Interviewer: The starting design is a nanobody against a bacterial UspA domain-containing protein.

Target: MAATKVLVPYNFTTQEEKALDFVINTFSQVKEAKITLFNAYPALPSVDMSASPELSKMKGPIASLSKELTEREEALKSVRQYLLDNGFDEDRVDYVFKERKKSVAEEIADLVTNGHYRVVVLSRQPVKVTRLFGRGVHAKLLSTLKNITICIAT

Starting nanobody: DVQLVESGGGLVQAGGSLRVSCAASGRTFSRNDRGWFRQAPGKEREFVAAIGGVGGSTYYADSVKGRFTISRDSAKNTVYLQMNSLKPEDTAVYYCAAPRVPILEGLDEPDSYRYWGQGTQVTVSS

Backbone model:
Amino acid sequence: MAATKVLVPYNFTTQEEKALDFVINTFSQVKEAKITLFNAYPALPSVDMSASPELSKMKGPIASLSKELTEREEALKSVRQYLLDNGFDEDRVDYVFKERKKSVAEEIADLVTNGHYRVVVLSRQPVKVTRLFGRGVHAKLLSTLKNITICIAT
Amino acid sequence: DVQLVESGGGLVQAGGSLRVSCAASGRTFSRNDRGWFRQAPGKEREFVAAIGGVGGSTYYADSVKGRFTISRDSAKNTVYLQMNSLKPEDTAVYYCAAPRVPILEGLDEPDSYRYWGQGTQVTVSS
């Protein structure tokens, strides 16, 4: 039996509570549903530290950014654990944590297409992250994808 | 479920110091994100300080920056607020709060938090 694949972009705002609640209430008892949490993190600067003395002084800031990415992935894993604690079996929830190489909407669309997702659950975005989940993200997904259900949890 | 208990409040003279603690029981977030808020009589609850994010990053309201320090002891599931150079206007009930899910923004907003302690009274006499 083919799994119903559900993609849940997670951006670490309180708005994602509504998306997670929807996922739990809708899919926790649907044993063929599989959930993928998704975060596309900003690229780290690529610098040659031997190129100049000024770049060598950036070692601390670069290491701090790497630690931020590690903590961000650990937080995403804790969201997976939160779903497991709320009715999902271990094999029904995974996550994708990858460097963003294009717009967030394009990364979502690519993952949906390549991974054969049937559902995308989005949250209502706060004003200060509007470009990440605003009309651009919704419009891009609608213009690019066919045969997908897009849910917006508010 | 998560339960938060504040302790360490009391009466202190202006210019003095006090440390309040927030102990958590039950399942908490792996990063132990916590916020401190305070509410004086007749006023709305206001943000004081938060700890969370990468590496235990700290955030402070402008009114307490430089005087208050938030820290945590993950082994004890406890967050501390060290309050130095206290002023009469710091008099309030201090509340500890925790979010339900991991967040990286909105740490200064009460609506970002789902678990709240009962509060501890801090009184600063002139």

With residues numbered sequentially along each chain, how does it sit?

Designer: All structures and outcomes here are computed, and none is confirmed by experiment. The binder's CDR3 lies along a target loop and neighbouring helices. Its Pro102 and Leu104 use their backbones to hydrogen-bond with target Tyr10 and Phe12, while Val101 touches target Glu17 and Ile103 covers target Thr13 and Thr14. Binder Arg100 forms salt bridges with target Glu17 and Asp21, Arg114 with Glu17, and CDR1's Arg27 with Asp85.

Interviewer: Each candidate faces the incumbent, the best design so far. What does S30L/V54A/I103L do?

Designer: Predicted binding is reduced, and the pose shifts. Binder residue 103 leaves target Thr13 and Thr14 and only grazes Arg72. In CDR2, Ala54 meets target Ser64 and Glu68, while CDR1's Leu30 finds no steady partner. Any of these mutations could drive the shift.

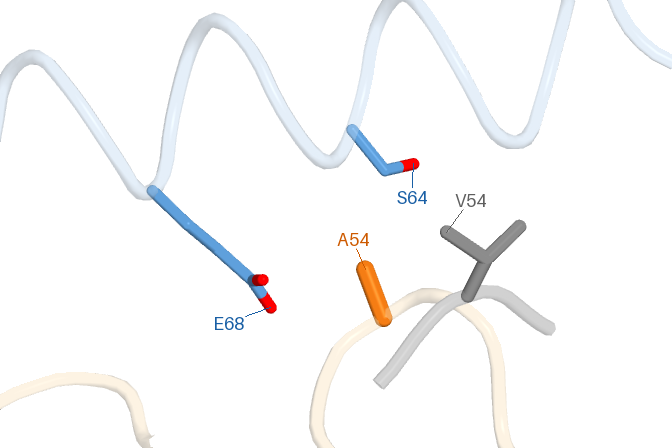
V54A near target Ser64 and Glu68, with the old binder laid onto the new pose; old side chains are gray, new ones orange and target residues blue. Throughout, dashed lines are the polar contacts of just the one model drawn; some don't hold up in repeat predictions, and the text doesn't count them.

Interviewer: And P102S/I103T?

Designer: The modelled interaction gets much weaker, with no reliable pose. Binder Pro102 had rested against target Ala75 and Val79, and Ile103 against the threonines. Small polar replacements probably give up both nonpolar contact and loop rigidity.

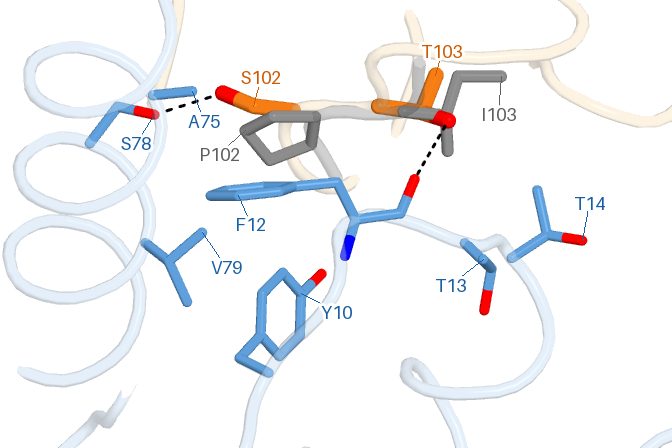
P102S/I103T with target Tyr10, Thr13, Thr14, Ala75 and Val79.

Interviewer: What about R34M/V101I?

Designer: That is predicted to be advantageous and becomes the incumbent. Where binder Val101 touched only target Glu17, isoleucine also reaches Tyr10, Glu16, Leu20 and Tyr82, suggesting its extra carbon fills available space. Binder Ile103 and Glu105 gain contact with target Phe12. Residue 34 has no steady target contact either way, though it could contribute indirectly.

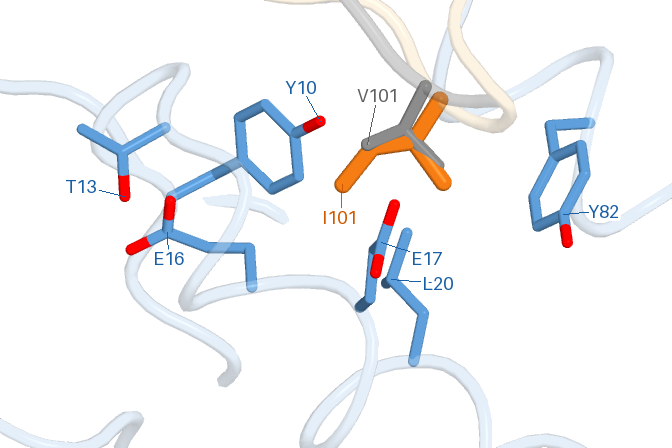
V101I among target Tyr10, Glu16, Glu17, Leu20 and Tyr82.

Interviewer: How does T28R/S30P/P99V fare?

Designer: Predicted binding is improved, so these mutations are carried forward too. Binder Thr28 had no steady partner, whereas arginine lies against target Gln81 and pairs with Asp85, a plausible benefit on this acidic surface. Pro30 and Val99 make no lasting contact but may shape their loops. Some contacts go, including binder Ile101's with target Tyr82 and Glu105's with Phe12.

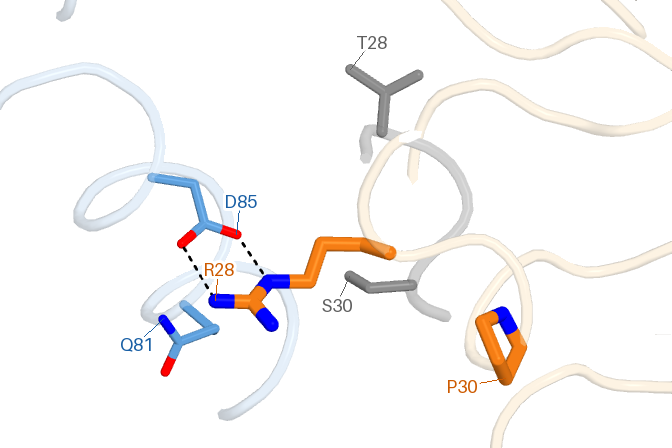
T28R/S30P with target Gln81 and Asp85, the old binder laid onto the new pose.

Interviewer: What happens with P102Q/L104M?

Designer: Predicted binding falls sharply, and no dependable pose emerges. In the incumbent, Pro102 sits against target Val79, and Leu104 against target Phe12 and Arg72. More flexible side chains may hold this backbone-bonded stretch less well.

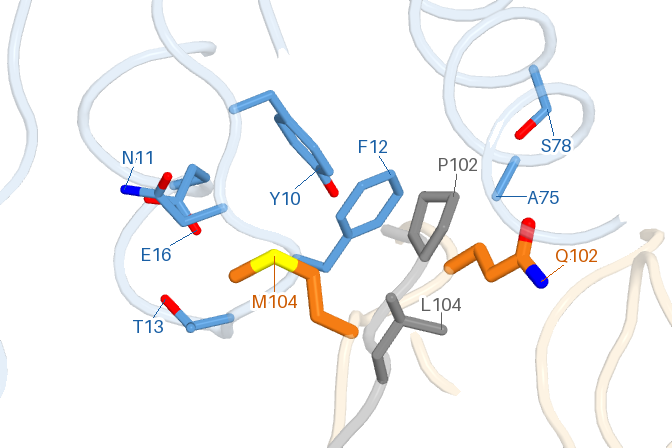
P102Q/L104M laid onto the incumbent's pose, near target Tyr10, Phe12 and Ala75.

Interviewer: And I103L/L104K?

Designer: It is predicted to be tolerated, with no clear gain, so the incumbent stays. Binder Lys104 keeps leucine's backbone bond to target Phe12 and its contacts with Phe12 and Arg72, presumably using its hydrocarbon stem. Leu103 holds the target threonines but loses Phe12. Binder Arg27 also loses its hydrogen bond to target Asp85's backbone.

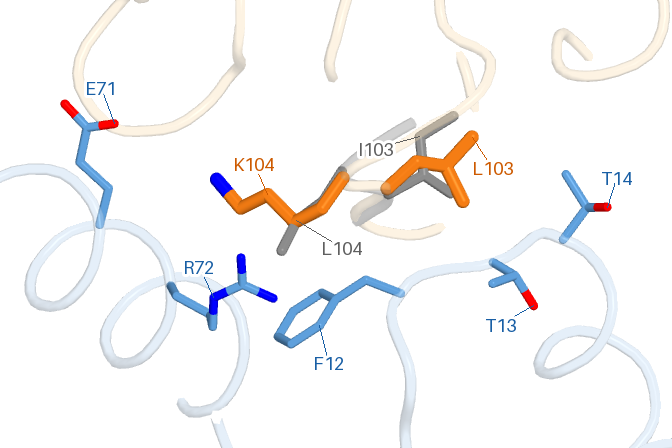
I103L/L104K with target Phe12, Thr13, Thr14 and Arg72.

Interviewer: What comes of R31M/S57I/I101K?

Designer: It is predicted to be severely damaging, leaving the placement uncertain. Binder Arg31 had touched target Ser78, and Ser57 only brushed Glu71. Lysine at 101 might seem suited to target Glu16 and Glu17, but it replaces a branched side chain nestled against Tyr10, where burying a charge could be costly.

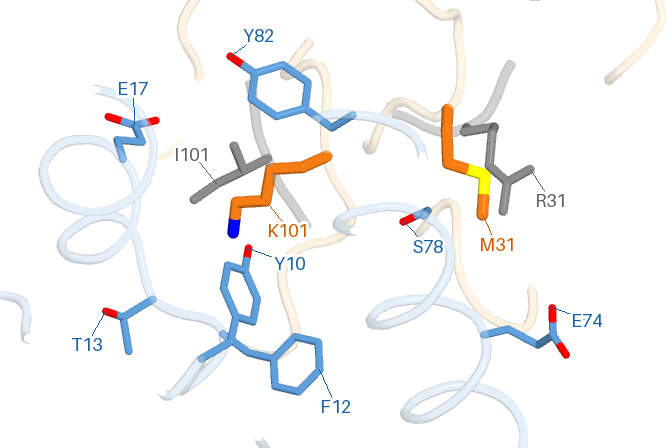
R31M/I101K laid onto the incumbent's pose, near target Tyr10, Glu17, Ser78 and Tyr82.

Interviewer: How about P102Y/L104W/R114K?

Designer: The modelled interaction is far weaker, without a credible pose. Large aromatic rings may crowd the places the binder's proline and leucine occupy beside target Val79 and Phe12. Lysine keeps binder Arg114's charge, but may not reproduce its pairing with target Glu17.

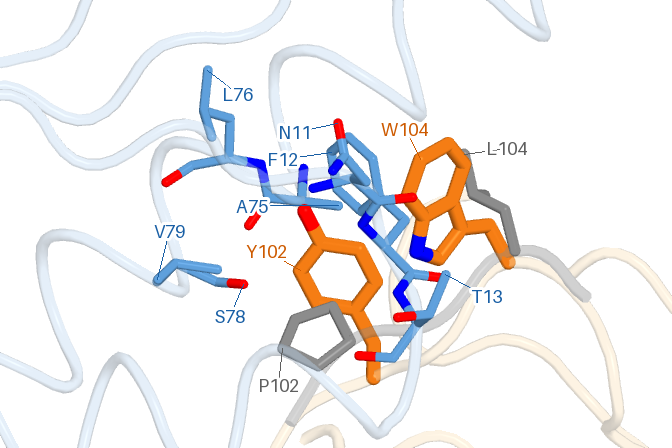
P102Y/L104W laid onto the incumbent's pose, near target Phe12, Ala75 and Val79.

Interviewer: And G55R/I101E/P102G?

Designer: Predicted binding is greatly reduced, and the binder has no settled position. Glutamate at 101 would face target Glu16 and Glu17, inviting repulsion, and glycine at 102 removes the ring that met target Val79. Binder Gly55 had only skimmed the target, so the arginine's part is unclear.

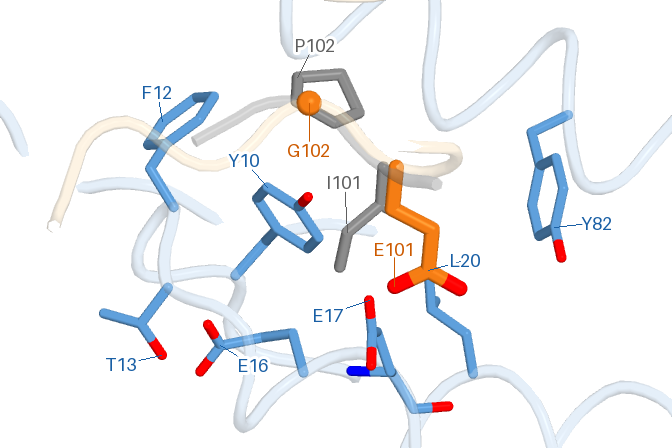
I101E/P102G laid onto the incumbent's pose, near target Tyr10, Glu16 and Glu17.

Interviewer: What does R28G/P102R/R114M give?

Designer: A much weaker modelled interaction, with no trustworthy pose. The binder gives up the arginines that paired with target Asp85 and Glu17, and puts a long, charged side chain at proline's nonpolar contact with Val79. Each could plausibly hurt.

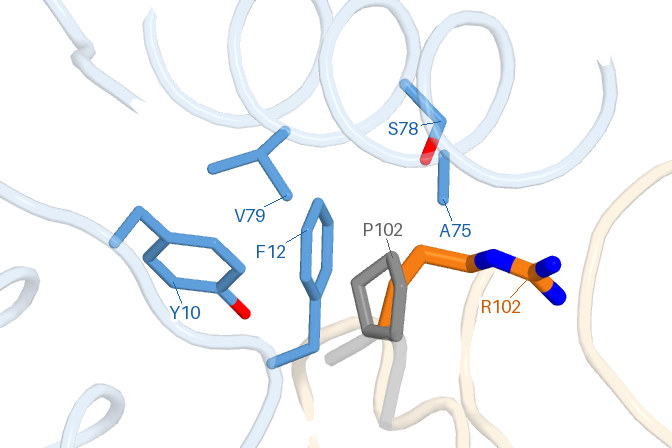
P102R with target Tyr10, Phe12, Ala75 and Val79.

Interviewer: What about R27W/L104I/S112Y?

Designer: This candidate is predicted to be highly damaging and cannot be placed reliably. Tryptophan replaces the binder arginine that bonded to target Asp85's backbone, and tyrosine adds bulk where Ser112 just reached target Thr14. Isoleucine alters the branching beside target Phe12, though lysine's tolerance there argues against a strict need for leucine.

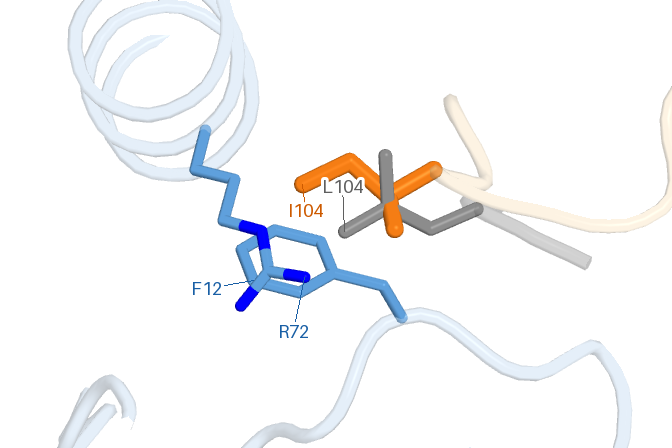
L104I with target Phe12 and Arg72.

Interviewer: And G55V/I101V/I103L?

Designer: The modelled interaction gets weaker. Binder Val55 gains contact with target Glu68, but Val101 retreats to Glu17 alone, losing Tyr10 and Glu16. Leu103 loses target Phe12, and Arg27 its bond to Asp85. Since I103L also appears in a tolerated candidate, the shorter side chain at 101 is a likelier cause.

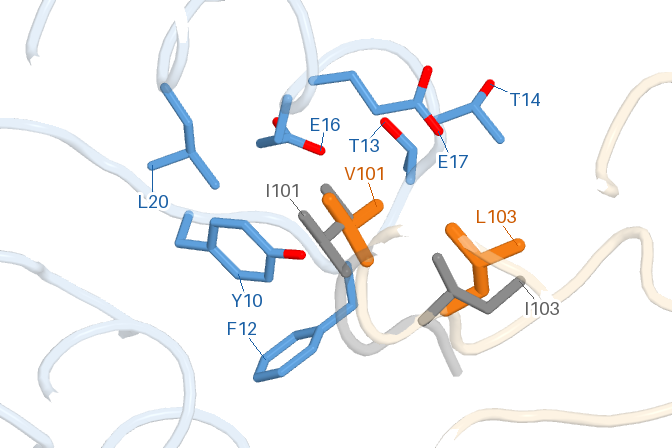
I101V/I103L with target Tyr10, Phe12, Thr13, Thr14, Glu16 and Glu17.

Interviewer: How does R27T/V54D/L104V compare?

Designer: Predicted binding is reduced. Binder Val104 preserves leucine's contacts, including the backbone bond, but Thr27 no longer reaches target Asp85, and Arg114 lies less closely against Glu17. Asp54 still touches target Glu74, now bringing like charges together, which may add to the loss.

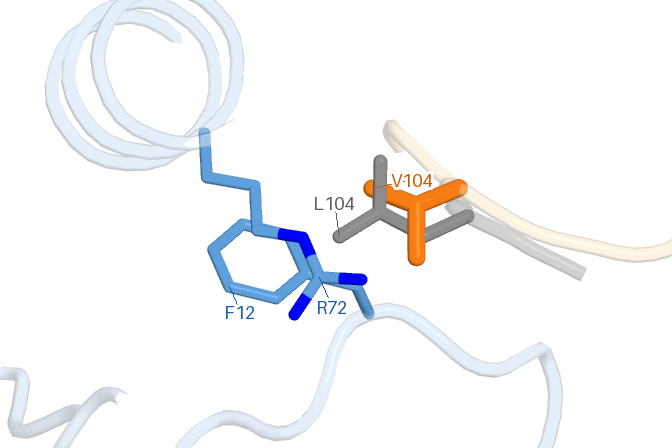
L104V with target Phe12 and Arg72.

Interviewer: What happens with R28G/R100Y/I101L?

Designer: The modelled interaction weakens greatly. Binder Tyr100 hydrogen-bonds to target Tyr82, but arginine's salt bridge to Asp21 is gone, as is Arg28's to Asp85. Leu101 trades target Tyr10 and Glu16 for Leu20 and Tyr82. The new contacts apparently cannot make up for those lost.

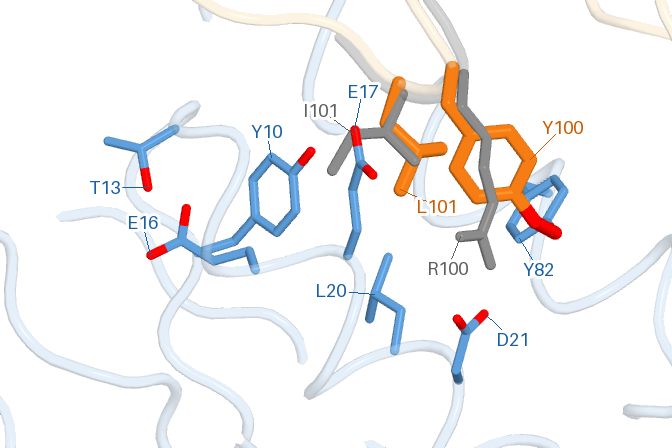
R100Y/I101L with target Tyr10, Glu17, Leu20, Asp21 and Tyr82.

Interviewer: And R100D/I103K/S112A?

Designer: Predicted binding drops steeply, with no convincing pose. Aspartate reverses the binder's charge beside target Glu17 and Asp21, probably turning attraction into repulsion. Lysine puts a charge where Ile103 covered target Phe12 and the threonines, while Ser112 had little contact to lose.

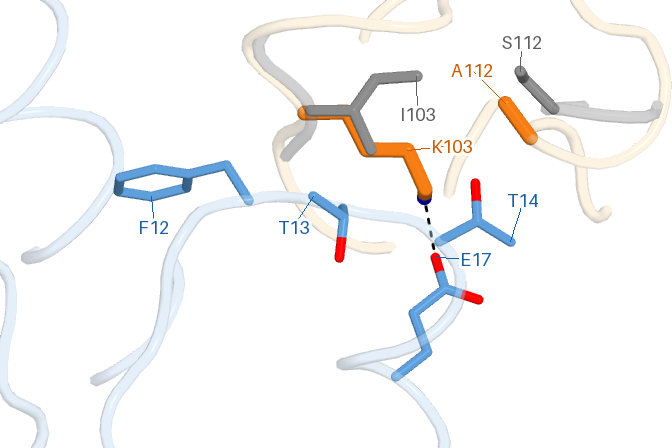
I103K/S112A with target Phe12, Thr13, Thr14 and Glu17.

Interviewer: What does E109D/S112N do?

Designer: Predicted binding is essentially unchanged, so the incumbent remains. Binder Asn112 rests against target Thr14, which serine only brushed, and Val54 gains target Glu71. Residue 109 has no steady contact in either form.

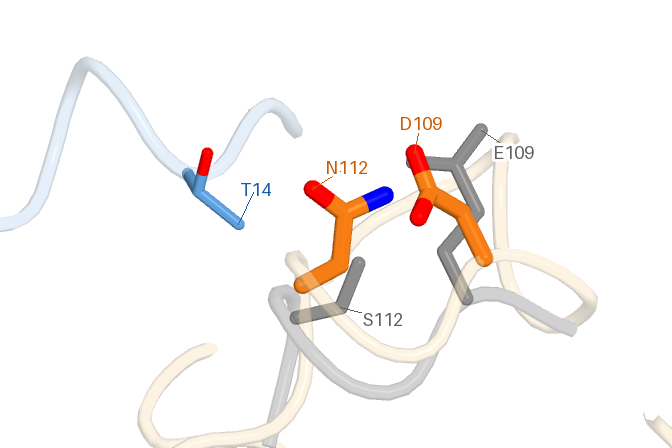
E109D/S112N with target Thr14.

Interviewer: And G52R/E109D/S112N?

Designer: The modelled interaction gets stronger, making this the incumbent. Binder Asn112 and Val54 gain the same contacts as before, while Arg27 loses its bond to target Asp85's backbone. Only G52R separates this from the previous candidate, so it appears responsible, at least in this combination. The contacts don't explain why, since neither glycine nor arginine at 52 steadily touches the target.

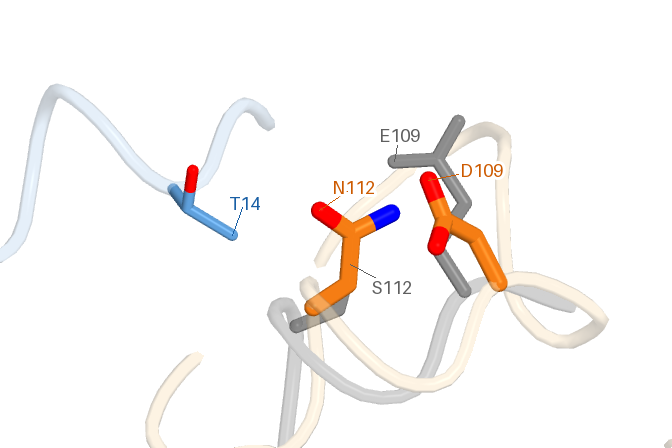
E109D/S112N with target Thr14.

Interviewer: Which design comes out best overall?

Designer: That one, carrying T28R/S30P/R34M/G52R/P99V/V101I/E109D/S112N. Its predicted binding is far better than the starting design's, and its interface is modelled with confidence.

Final nanobody: DVQLVESGGGLVQAGGSLRVSCAASGRRFPRNDMGWFRQAPGKEREFVAAIRGVGGSTYYADSVKGRFTISRDSAKNTVYLQMNSLKPEDTAVYYCAAVRIPILEGLDDPDNYRYWGQGTQVTVSS

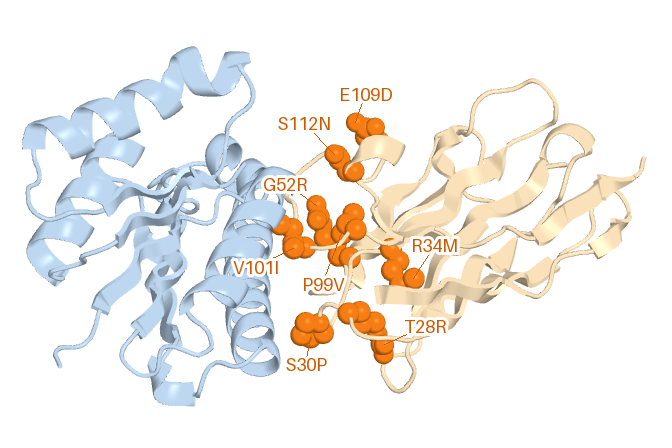
The final complex, with the target pale blue, the binder pale orange and side chains that differ from the start as orange spheres.

Interviewer: So what does this target want from a binder?

Designer: Most mutations come in groups, so single-position lessons are inferences. The predictions favor a CDR3 whose backbone bonds to target Tyr10 and Phe12, with isoleucine at binder position 101, proline at 102 and a branched nonpolar residue at 103. Every candidate replacing Pro102 loses its reliable pose. Position 104 has some latitude, with leucine or lysine lying against target Phe12 and Arg72.

Around that core, they favor binder arginines at 100 and 114, facing target Asp21 and Glu17, and one at 52 for unexplained reasons. Binder Val54 covers target Glu71, Glu74 and Ala75. CDR1 follows the target helix, with Phe29 against Ser78, Val79 and Tyr82, Pro30 against Gln81, and Arg27 bonded to Asn86. Arg28's salt bridge is not among the final contacts, so its role is less certain.

The things to avoid are acidic side chains facing the target's acidic patches, charges at binder positions 101 to 103, large aromatics at 102 and 104, and stripping away the interface arginines.